The target is a DUF4143 domain-containing protein from Segatella copri, and the starting design is a 93-residue minibinder.

Target sequence: MNPIDLNGLIVGLSIWENQRFSQLPDYALPFFSQGGWEGWLQVELAMFFTGYGYDVVREQNPYDNHLRADLIFNKQISGSTEIVAEIKCESIYRKKDDFFKLIQADEKKLASLDGRQNGIMLVAVAEPILEETLRSHGYQTVPSTQNNIRIMYKLVK

Starting sequence: MDDFYLFDKDGDGFISMTSLTFALFVFMLQNADRKYKDEDEFARAMKEYVFKSIGNVSDKKVNKLLLDYIREYAKLFRRNKDRVRSYFRRRRR

Backbone model:
């Protein structure tokens, strides 16, 4: 299995978004209309990076407090830096302030990581106002040729 | 961009993510009006359909990811079933 670094992760997300997310066939349209697709996105990314030969595991604990992370890259590669990723997806069923609080809670989890691990927060957003708010809090947008749904990231650790 | 390959049926062939998603949508179209007891019954029906179509997957990690993907897909379909039905009825005209 190949190790991945932070730059490779961002490039991979960009490739996935342009290939799968922004060009999904019409029969996939229900996935993106209302939210509740966080678990799907987590597995899609795990399958994507596994298919390209990278080491990624789901729902394992990299923290001291028995909490789980959505994805951990390089966990099974000796000598490589682990990348711990937490994922949140915008939902029409949640107020934007409440959604942002959930994001901040995941940032706190990532901030507690060992200094030898990298922590990245990933947020999938559709609404421009939420994207603007996240950008003002240090988030960057994964490069994409489509603007319907954006993946934003912040290197927490 | 090329599709990516996640599993190998018997060491002879590959199944792309596009093909997997298409097989799941075909299942959804064929079963859109069926009633299922719960999400687990629906996910098992989708799993049976997919594995009949693609055969067994030998890699344990890939097989686990495939089953997880089918389960998450089943959840999304059930949460959006009325929108899926309306969308495909319009397209059949």
């Amino acid at each position: 299995m190949n190790p991945i670094d932070l730059n490779g992760l961002i490039v991979g997300l960009s490739i996935w978004e342009n290939q799968r997310f922004s060009q999904l066939p019409d029969y996939a349209l229900p996935f993106f209309s209302q939210g509740g697709w966080e678990g799907w996105l987590q597995v899609e990314l795990a399958m994507f990076f596994t298919g390209y030969g990278y080491d990624v595991v789901r729902e394992q604990n990299p923290y001291d407090n028995h909490l789980r992370a959505d994805l951990i890259f390089n966990k099974q590669i000796s000598g490589s830096t682990e990348i711990v990723a937490e994922i949140k997806c915008e939902s029409i069923y949640r107020k934007k302030d409440d959604f942002f609080k959930l994001i901040q809670a995941d940032e706190k989890k990532l901030a507690s990581l060992d200094g030898r691990q990298n922590g990245i927060m990933l947020v999938a957003v559709a609404e421009p106002i939420l994207e603007e708010t996240l950008r003002s809090h240090g988030y960057q947008t994964v490069p994409s040729t489509q603007n319907n749904i954006r993946i934003m990231y912040k290197l927490v650790k | 961009m090329d599709d990516f390959y996640l599993f190998d049926k018997d060491g002879d062939g590959f199944i792309s993510m596009t093909s997997l998603t298409f097989a799941l949508f075909v299942f959804m179209l064929q079963n859109a009006d069926r009633k299922y007891k719960d999400e687990d019954e629906f996910a098992r029906a989708m799993k049976e359909y997919v594995f009949k179509s693609i055969g067994n997957v030998s890699d344990k990690k890939v097989n686990k990811l495939l089953l997880d993907y089918i389960r998450e897909y089943a959840k999304l379909f059930r949460r959006n079933k009325d929108r899926v039905r309306s969308y495909f009825r319009r397209r059949r005209r």

The binder's third helix lies along the target, with Leu65, Asp68, Tyr69 and Glu72 facing a target helix that carries Gly39, Trp40, Val43, Glu44, Met47 and Thr50. Further along, binder Tyr73, Leu76, Asn80 and Val84 meet the region around target Pro30 and Phe31. The binder's first helix reaches target Arg20 and Tyr27, while its first strand sets Phe4 and Leu6 against target Met47. All structures and binding effects described here, however plausible, are computed rather than measured.

Each mutant carries one substitution and is compared with the parent sequence, the best design up to that point.

## Mutant 1: F77Y

The binder with F77Y should, by prediction, bind the target about as avidly as the parent sequence. Neither ring at this third-helix position keeps a consistent contact with the target, so the added hydroxyl seems to have little to act on. Binder Asn80 and Arg83 lose contacts with target Pro30 and Ser33, respectively, at no evident cost. Phe77 is kept.

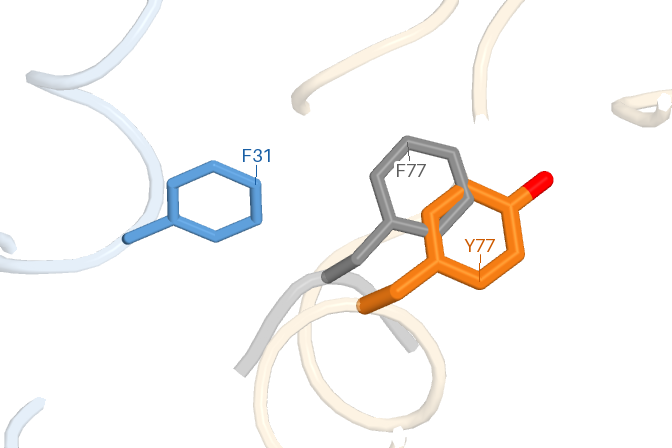
F77Y near target Phe31, with the old side chain in gray, the new one in orange and target residues in blue. Each close-up shows one of several predicted models, with close polar atoms joined by dashes; only those that persist from model to model count as bonds in the text.

## Mutant 2: E72R

The E72R mutant is predicted to bind far less tightly than the parent sequence. Binder Glu72, in the third helix, rests against target Gly39 and Trp40, whereas the mutant cannot be placed reliably on the target. Arginine is longer and oppositely charged, and either property could be at fault. Glu72 is kept.

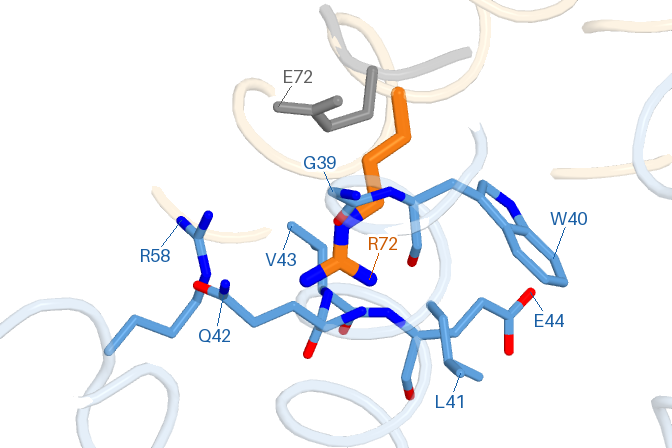
E72R laid onto the parent's pose, near target Gly39, Trp40, Val43 and Arg58.

## Mutant 3: E72G

The sequence containing E72G is expected to bind much more loosely, and it too has no dependable binding mode. Glycine removes the side chain that meets target Gly39 and Trp40, and it tends to destabilize helices. Positive charge and excess length are therefore probably not the only ways to upset this position. The parent sequence is unchanged.

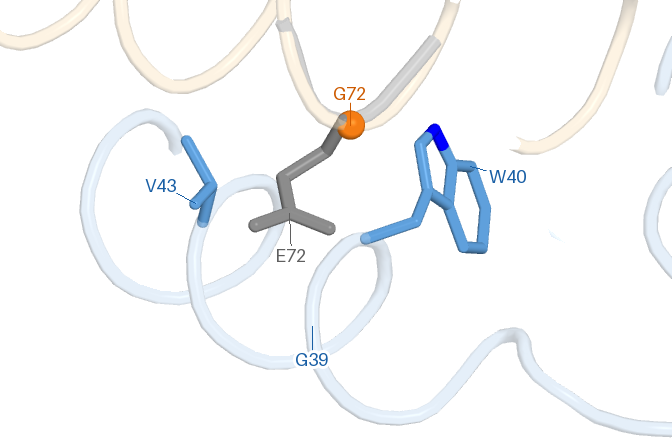
E72G laid onto the parent's pose, with target Gly39, Trp40 and Val43.

## Mutant 4: L20Q

The L20Q mutant is computed to associate with the target far less readily than the parent sequence. Binder Leu20, in the first helix, only grazes target Met47, yet with glutamine the placement of the binder becomes uncertain. So slight a contact does not explain the loss, though the leucine may support the binder's own hydrophobic core. Leu20 stays.

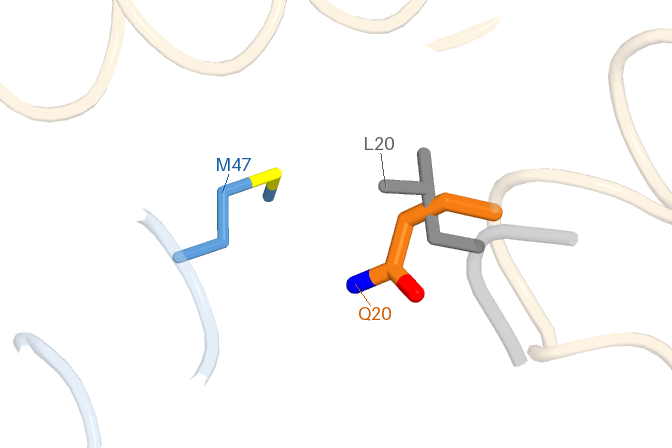
L20Q laid onto the parent's pose, beside target Met47.

## Mutant 5: Y73W

The Y73W mutant is predicted to be a better binder than the parent sequence. In the third helix, binder Tyr73 contacts target Phe31, and tryptophan extends this to target Leu24 and Trp40. The larger indole ring plausibly fills this hydrophobic patch more completely.

Elsewhere, binder Thr18 gains a hydrogen bond to target Gln23 and binder Phe25 reaches target Pro25. Binder Tyr69 loses its hydrogen bond to target Trp40, and binder Tyr87 and Arg91 release target Asp26. Y73W is carried forward.

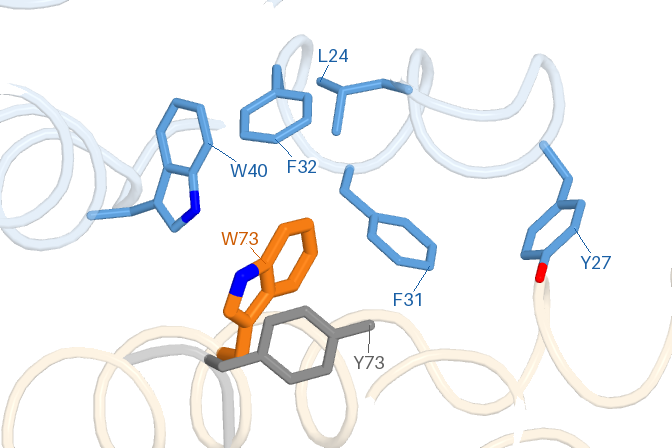
Y73W among target Leu24, Tyr27, Phe31, Phe32 and Trp40.

## Mutant 6: E72L

With E72L, the modelled binder should hold the target far less avidly than the parent sequence. In this parent, binder Glu72 both lies against target Gly39 and Trp40 and hydrogen-bonds to the Trp40 backbone. The leucine mutant has no reliable position on the target. Leucine suits helices and is similar in size, but its side chain cannot accept a hydrogen bond, which points to the carboxylate as the important feature. Glu72 is retained.

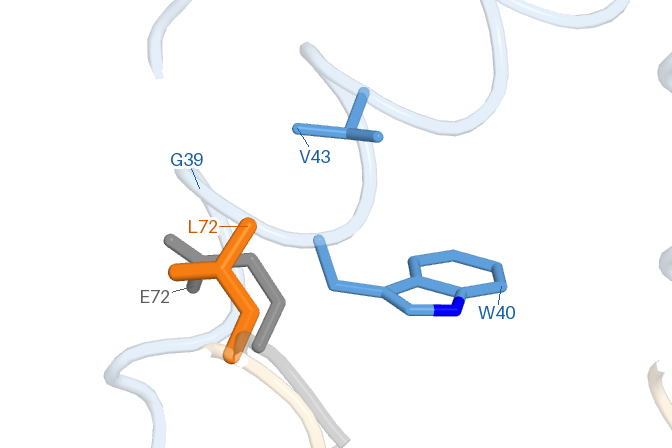
E72L beside target Gly39, Trp40 and Val43.

## Mutant 7: F25L

The F25L mutant is predicted to bind more tightly than the parent sequence. Both side chains at this first-helix position touch target Pro25, Tyr27, Ala28 and Phe31, so the list of partners does not explain the gain. The smaller leucine may simply fit among them more comfortably.

In the binder's first strand, Phe4 trades target Arg20, Phe48 and Tyr52 for Gln19, while binder Tyr5 takes up Arg20 and Phe48. F25L joins Y73W in the parent sequence.

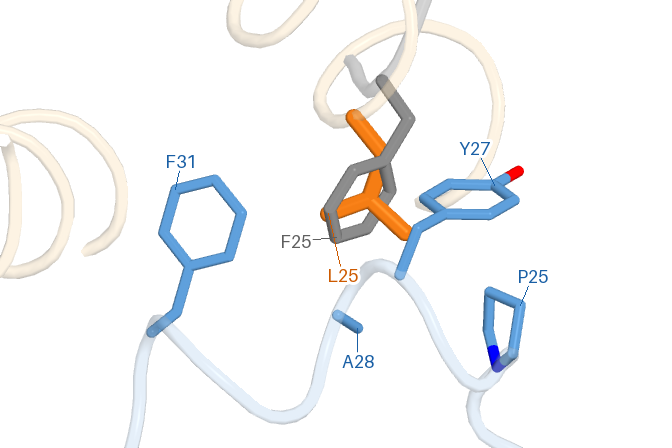
F25L with target Pro25, Tyr27, Ala28 and Phe31.

## Mutant 8: L29H

The sequence containing L29H is expected to bind with about unchanged tightness. Binder Leu29, in the first helix, leans on target Tyr27, while histidine makes no lasting contact. The first strand also shifts, with binder Phe4 returning to target Phe48 and Tyr52 and binder Tyr5 withdrawing. The Tyr27 contact thus appears dispensable, or its loss is offset. Leu29 is kept.

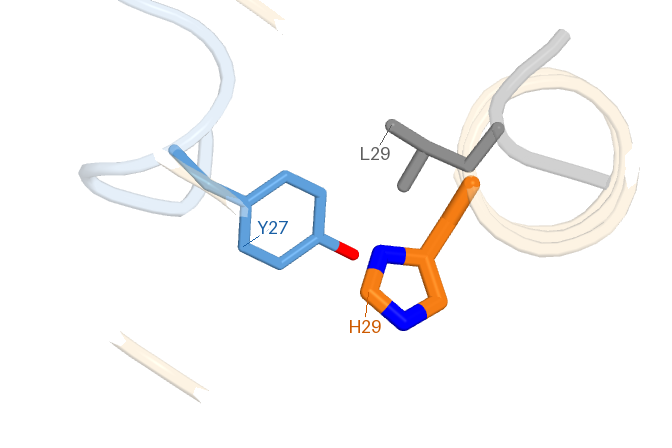
L29H next to target Tyr27.

## Mutant 9: R79Q

The R79Q mutant is computed to associate less readily than the parent sequence. Binder Arg79 reaches from the third helix to a target loop, where it lies against Gly36 and hydrogen-bonds to its backbone. Glutamine only brushes target Gln34, Gly35 and Gly36, and binder Leu76 loses touch with target Phe31. Glycines offer mainly backbone, which the long, hydrogen-bond-donating arginine is probably better able to reach. Arg79 stays.

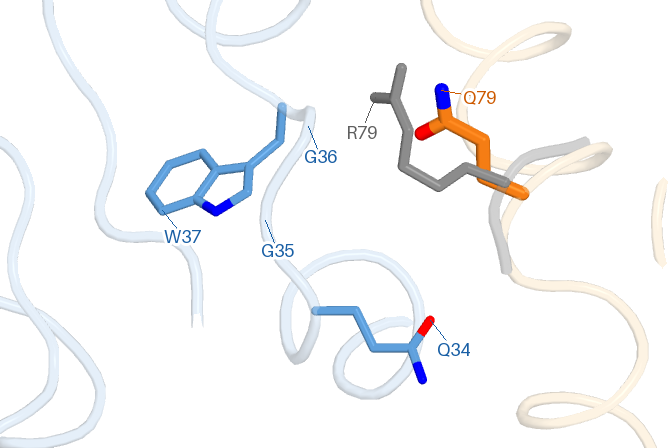
R79Q beside target Gln34, Gly35, Gly36 and Trp37.

## Mutant 10: L65I

The L65I mutant is predicted to be a far worse binder than the parent sequence. Binder Leu65, in the third helix, covers target Met47 and Thr50, but isoleucine keeps only Met47. Among other shifts, binder Phe7 leaves target Gly51 and binder Asn80 loses a hydrogen bond to target Ser33.

The two side chains are isomers, so shape is the likely cause. Isoleucine branches next to the backbone, which alters its reach and suits a helix less well. Leu65 is retained.

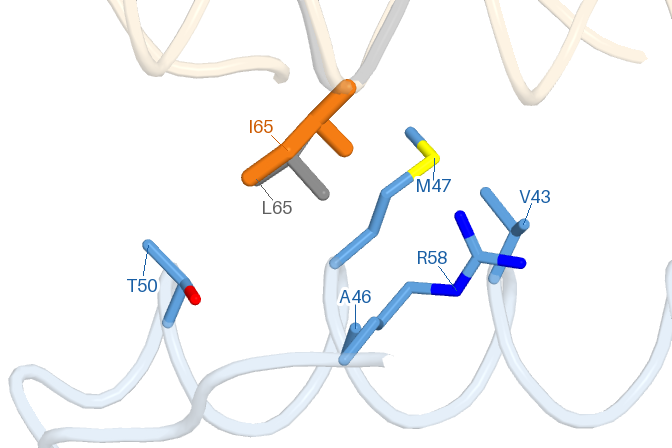
L65I facing target Val43, Ala46, Met47 and Thr50.

## Mutant 11: E72W

The binder with E72W should, as modelled, bind far less avidly than the parent sequence. The contacts of binder Glu72 with target Gly39 and Trp40 give way to an uncertain binding mode. Tryptophan offers more surface but cannot stand in for a carboxylate as an acceptor at the Trp40 backbone, and it may also crowd the site. Glu72 remains.

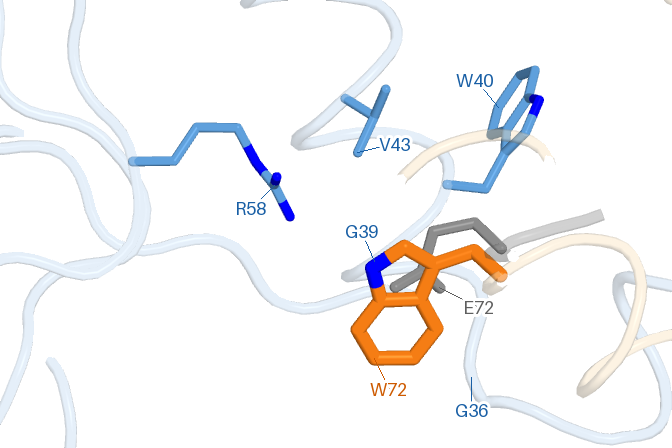
E72W near target Gly36, Gly39, Trp40, Val43 and Arg58.

## Mutant 12: R83E

The R83E mutant is expected to bind more tightly than the parent sequence. Binder Arg83, late in the third helix, touches target Gln34, whereas glutamate lies against target Pro30. Binder Phe4 also regains target Arg20, Phe48 and Tyr52 as binder Tyr5 withdraws.

The glutamate forms no salt bridge with the target, and the contacts do not single out a cause. The shorter side chain may sit better by Pro30, or it may ease repulsion within the binder's arginine-rich end. R83E is carried forward.

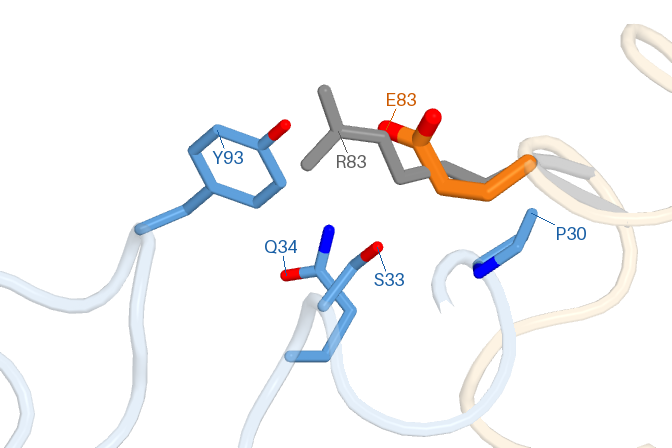
R83E with target Pro30, Ser33, Gln34 and Tyr93.

## Mutant 13: L25F

The sequence containing L25F, which restores the starting residue, is predicted to bind more loosely than the parent sequence. Phenylalanine keeps target Tyr27, Ala28 and Phe31 but lacks leucine's contact with Pro25. Binder Leu29 also leaves target Tyr27, while binder Met17 gains target Arg20. Leucine is thus favored with either Arg83 or Glu83 in the binder, consistent with a site that suits a smaller aliphatic group. Leu25 stays.

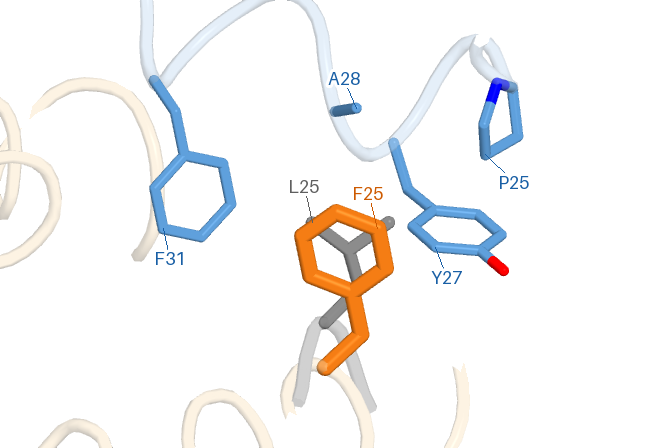
L25F among target Pro25, Tyr27, Ala28 and Phe31.

## Mutant 14: N80V

The N80V mutant is computed to associate far less readily than the parent sequence. From the third helix, binder Asn80 hydrogen-bonds to the backbone of target Phe31, Ser33 and Gln34. Valine still touches Phe31 but makes none of these bonds. Binder Trp73 also loses target Phe32, and binder Val84 and Tyr87 lose target Pro30. The asparagine amide probably pins this stretch of target backbone and helps its neighbors seat. Asn80 is kept.

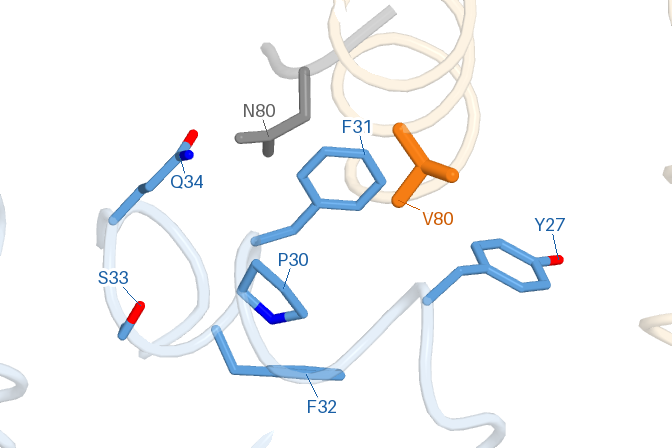
N80V beside target Pro30, Phe31, Phe32, Ser33 and Gln34.

## Mutant 15: M1L

The M1L mutant is predicted to be about as good a binder as the parent sequence. Binder Met1 has no persistent target contact in this parent, and leucine only skims target Gln19. The chain end appears to contribute little with either side chain, and Met1 is retained.

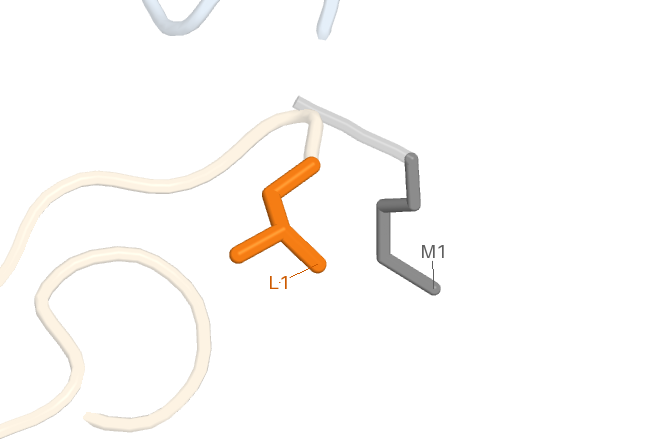
M1L with the old binder laid onto the new pose and no target residue close enough to draw.

## Mutant 16: T18D

With T18D, the binder should have about the same computed affinity as the parent sequence. Binder Thr18, in the first helix, makes glancing contact with target Arg20, and aspartate turns this into a salt bridge. The pairing may be too exposed to repay the cost of stripping water from both charges. Thr18 stays.

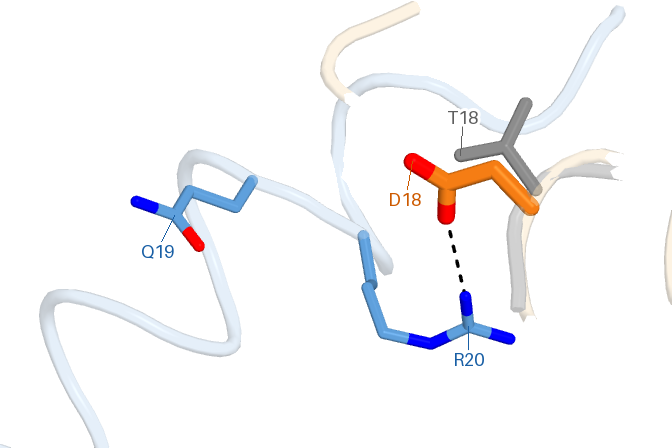
T18D near target Gln19 and Arg20.

## Mutant 17: D3E

The D3E mutant is expected to bind about as tightly as the parent sequence. Binder Asp3, in the N-terminal loop, lightly touches target Gln19 and Tyr52, while glutamate holds no regular contact. Far away, binder Arg79 gains a hydrogen bond to the backbone of target Gly36. Keeping the charge while lengthening this peripheral side chain seems to matter little. Asp3 is kept.

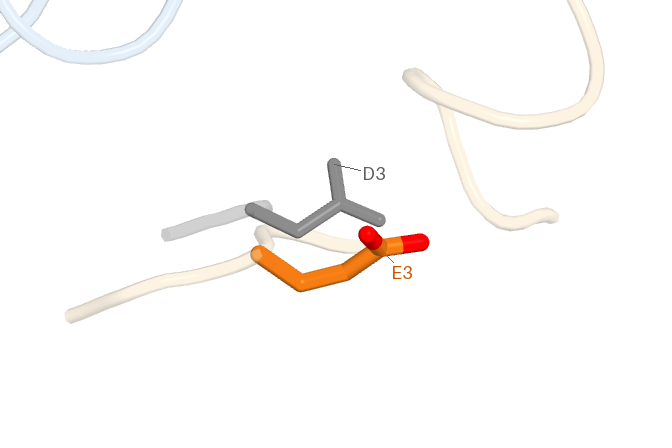
E3 replacing Asp3 in the D3E mutant, with no target residue close enough to draw.

## Mutant 18: E72Y

The sequence containing E72Y is predicted to bind much more loosely. Binder Glu72 nestles against target Gly39, Trp40 and Val43 and hydrogen-bonds to the Trp40 backbone, whereas the tyrosine mutant yields no trustworthy placement. A hydroxyl on a long, rigid ring presumably cannot reproduce that bond. Glutamate's particular combination of length and charge would account for the losses with arginine, glycine, leucine, tryptophan and tyrosine alike. Glu72 remains.

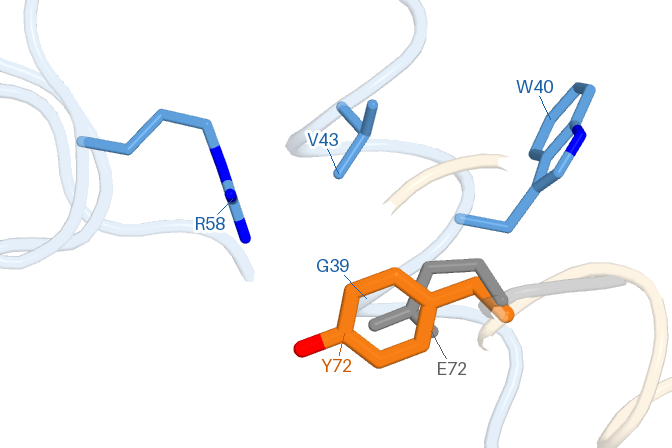
E72Y with target Gly39, Trp40, Val43 and Arg58.

## Resulting design and target preferences

The best design carries F25L, Y73W and R83E. It is predicted to bind far better than the starting design, and its interface is modelled with confidence.

Final sequence: MDDFYLFDKDGDGFISMTSLTFALLVFMLQNADRKYKDEDEFARAMKEYVFKSIGNVSDKKVNKLLLDYIREWAKLFRRNKDEVRSYFRRRRR

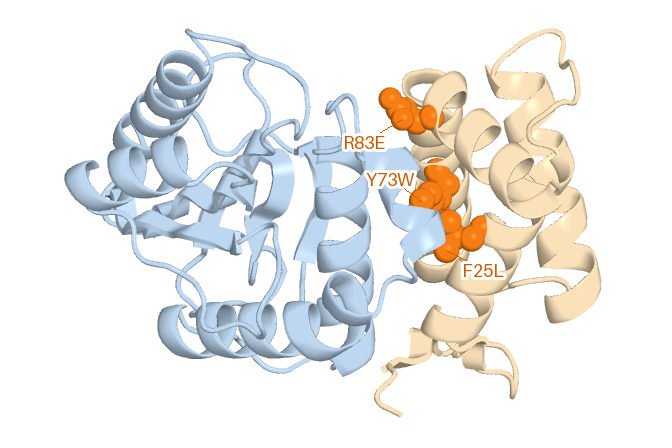
The whole final complex, with the target in pale blue, the binder in pale orange and the side chains that differ from the start as orange spheres.

The predictions favor a binder whose third helix pairs well-fitted hydrophobic side chains with polar groups that reach the target's backbone. The polar positions are Glu72 at target Trp40, Asn80 at target Phe31, Ser33 and Gln34, and, with a smaller effect, Arg79 at the target's Gly35 and Gly36 loop.

At the hydrophobic positions, shape appears to matter as much as size. The predictions favor a large aromatic, Trp73, against target Phe31 and Trp40, the more compact Leu25 among target Pro25, Tyr27, Ala28 and Phe31, and Leu65 over target Met47 and Thr50. Glutamate is preferred to arginine at binder position 83, beside target Pro30. Binder Phe4, Leu6 and Tyr69 around target Met47, and the salt bridge from binder Asp68 to target Arg58, also belong to the modelled interface but were not varied.

The changes to avoid are replacing the backbone-binding side chains, introducing isoleucine at binder position 65 or phenylalanine at 25, and making Leu20 polar despite its slight contact. The substitutions tried at binder positions 1, 3, 18, 29 and 77 leave predicted binding about the same, even where one adds a salt bridge.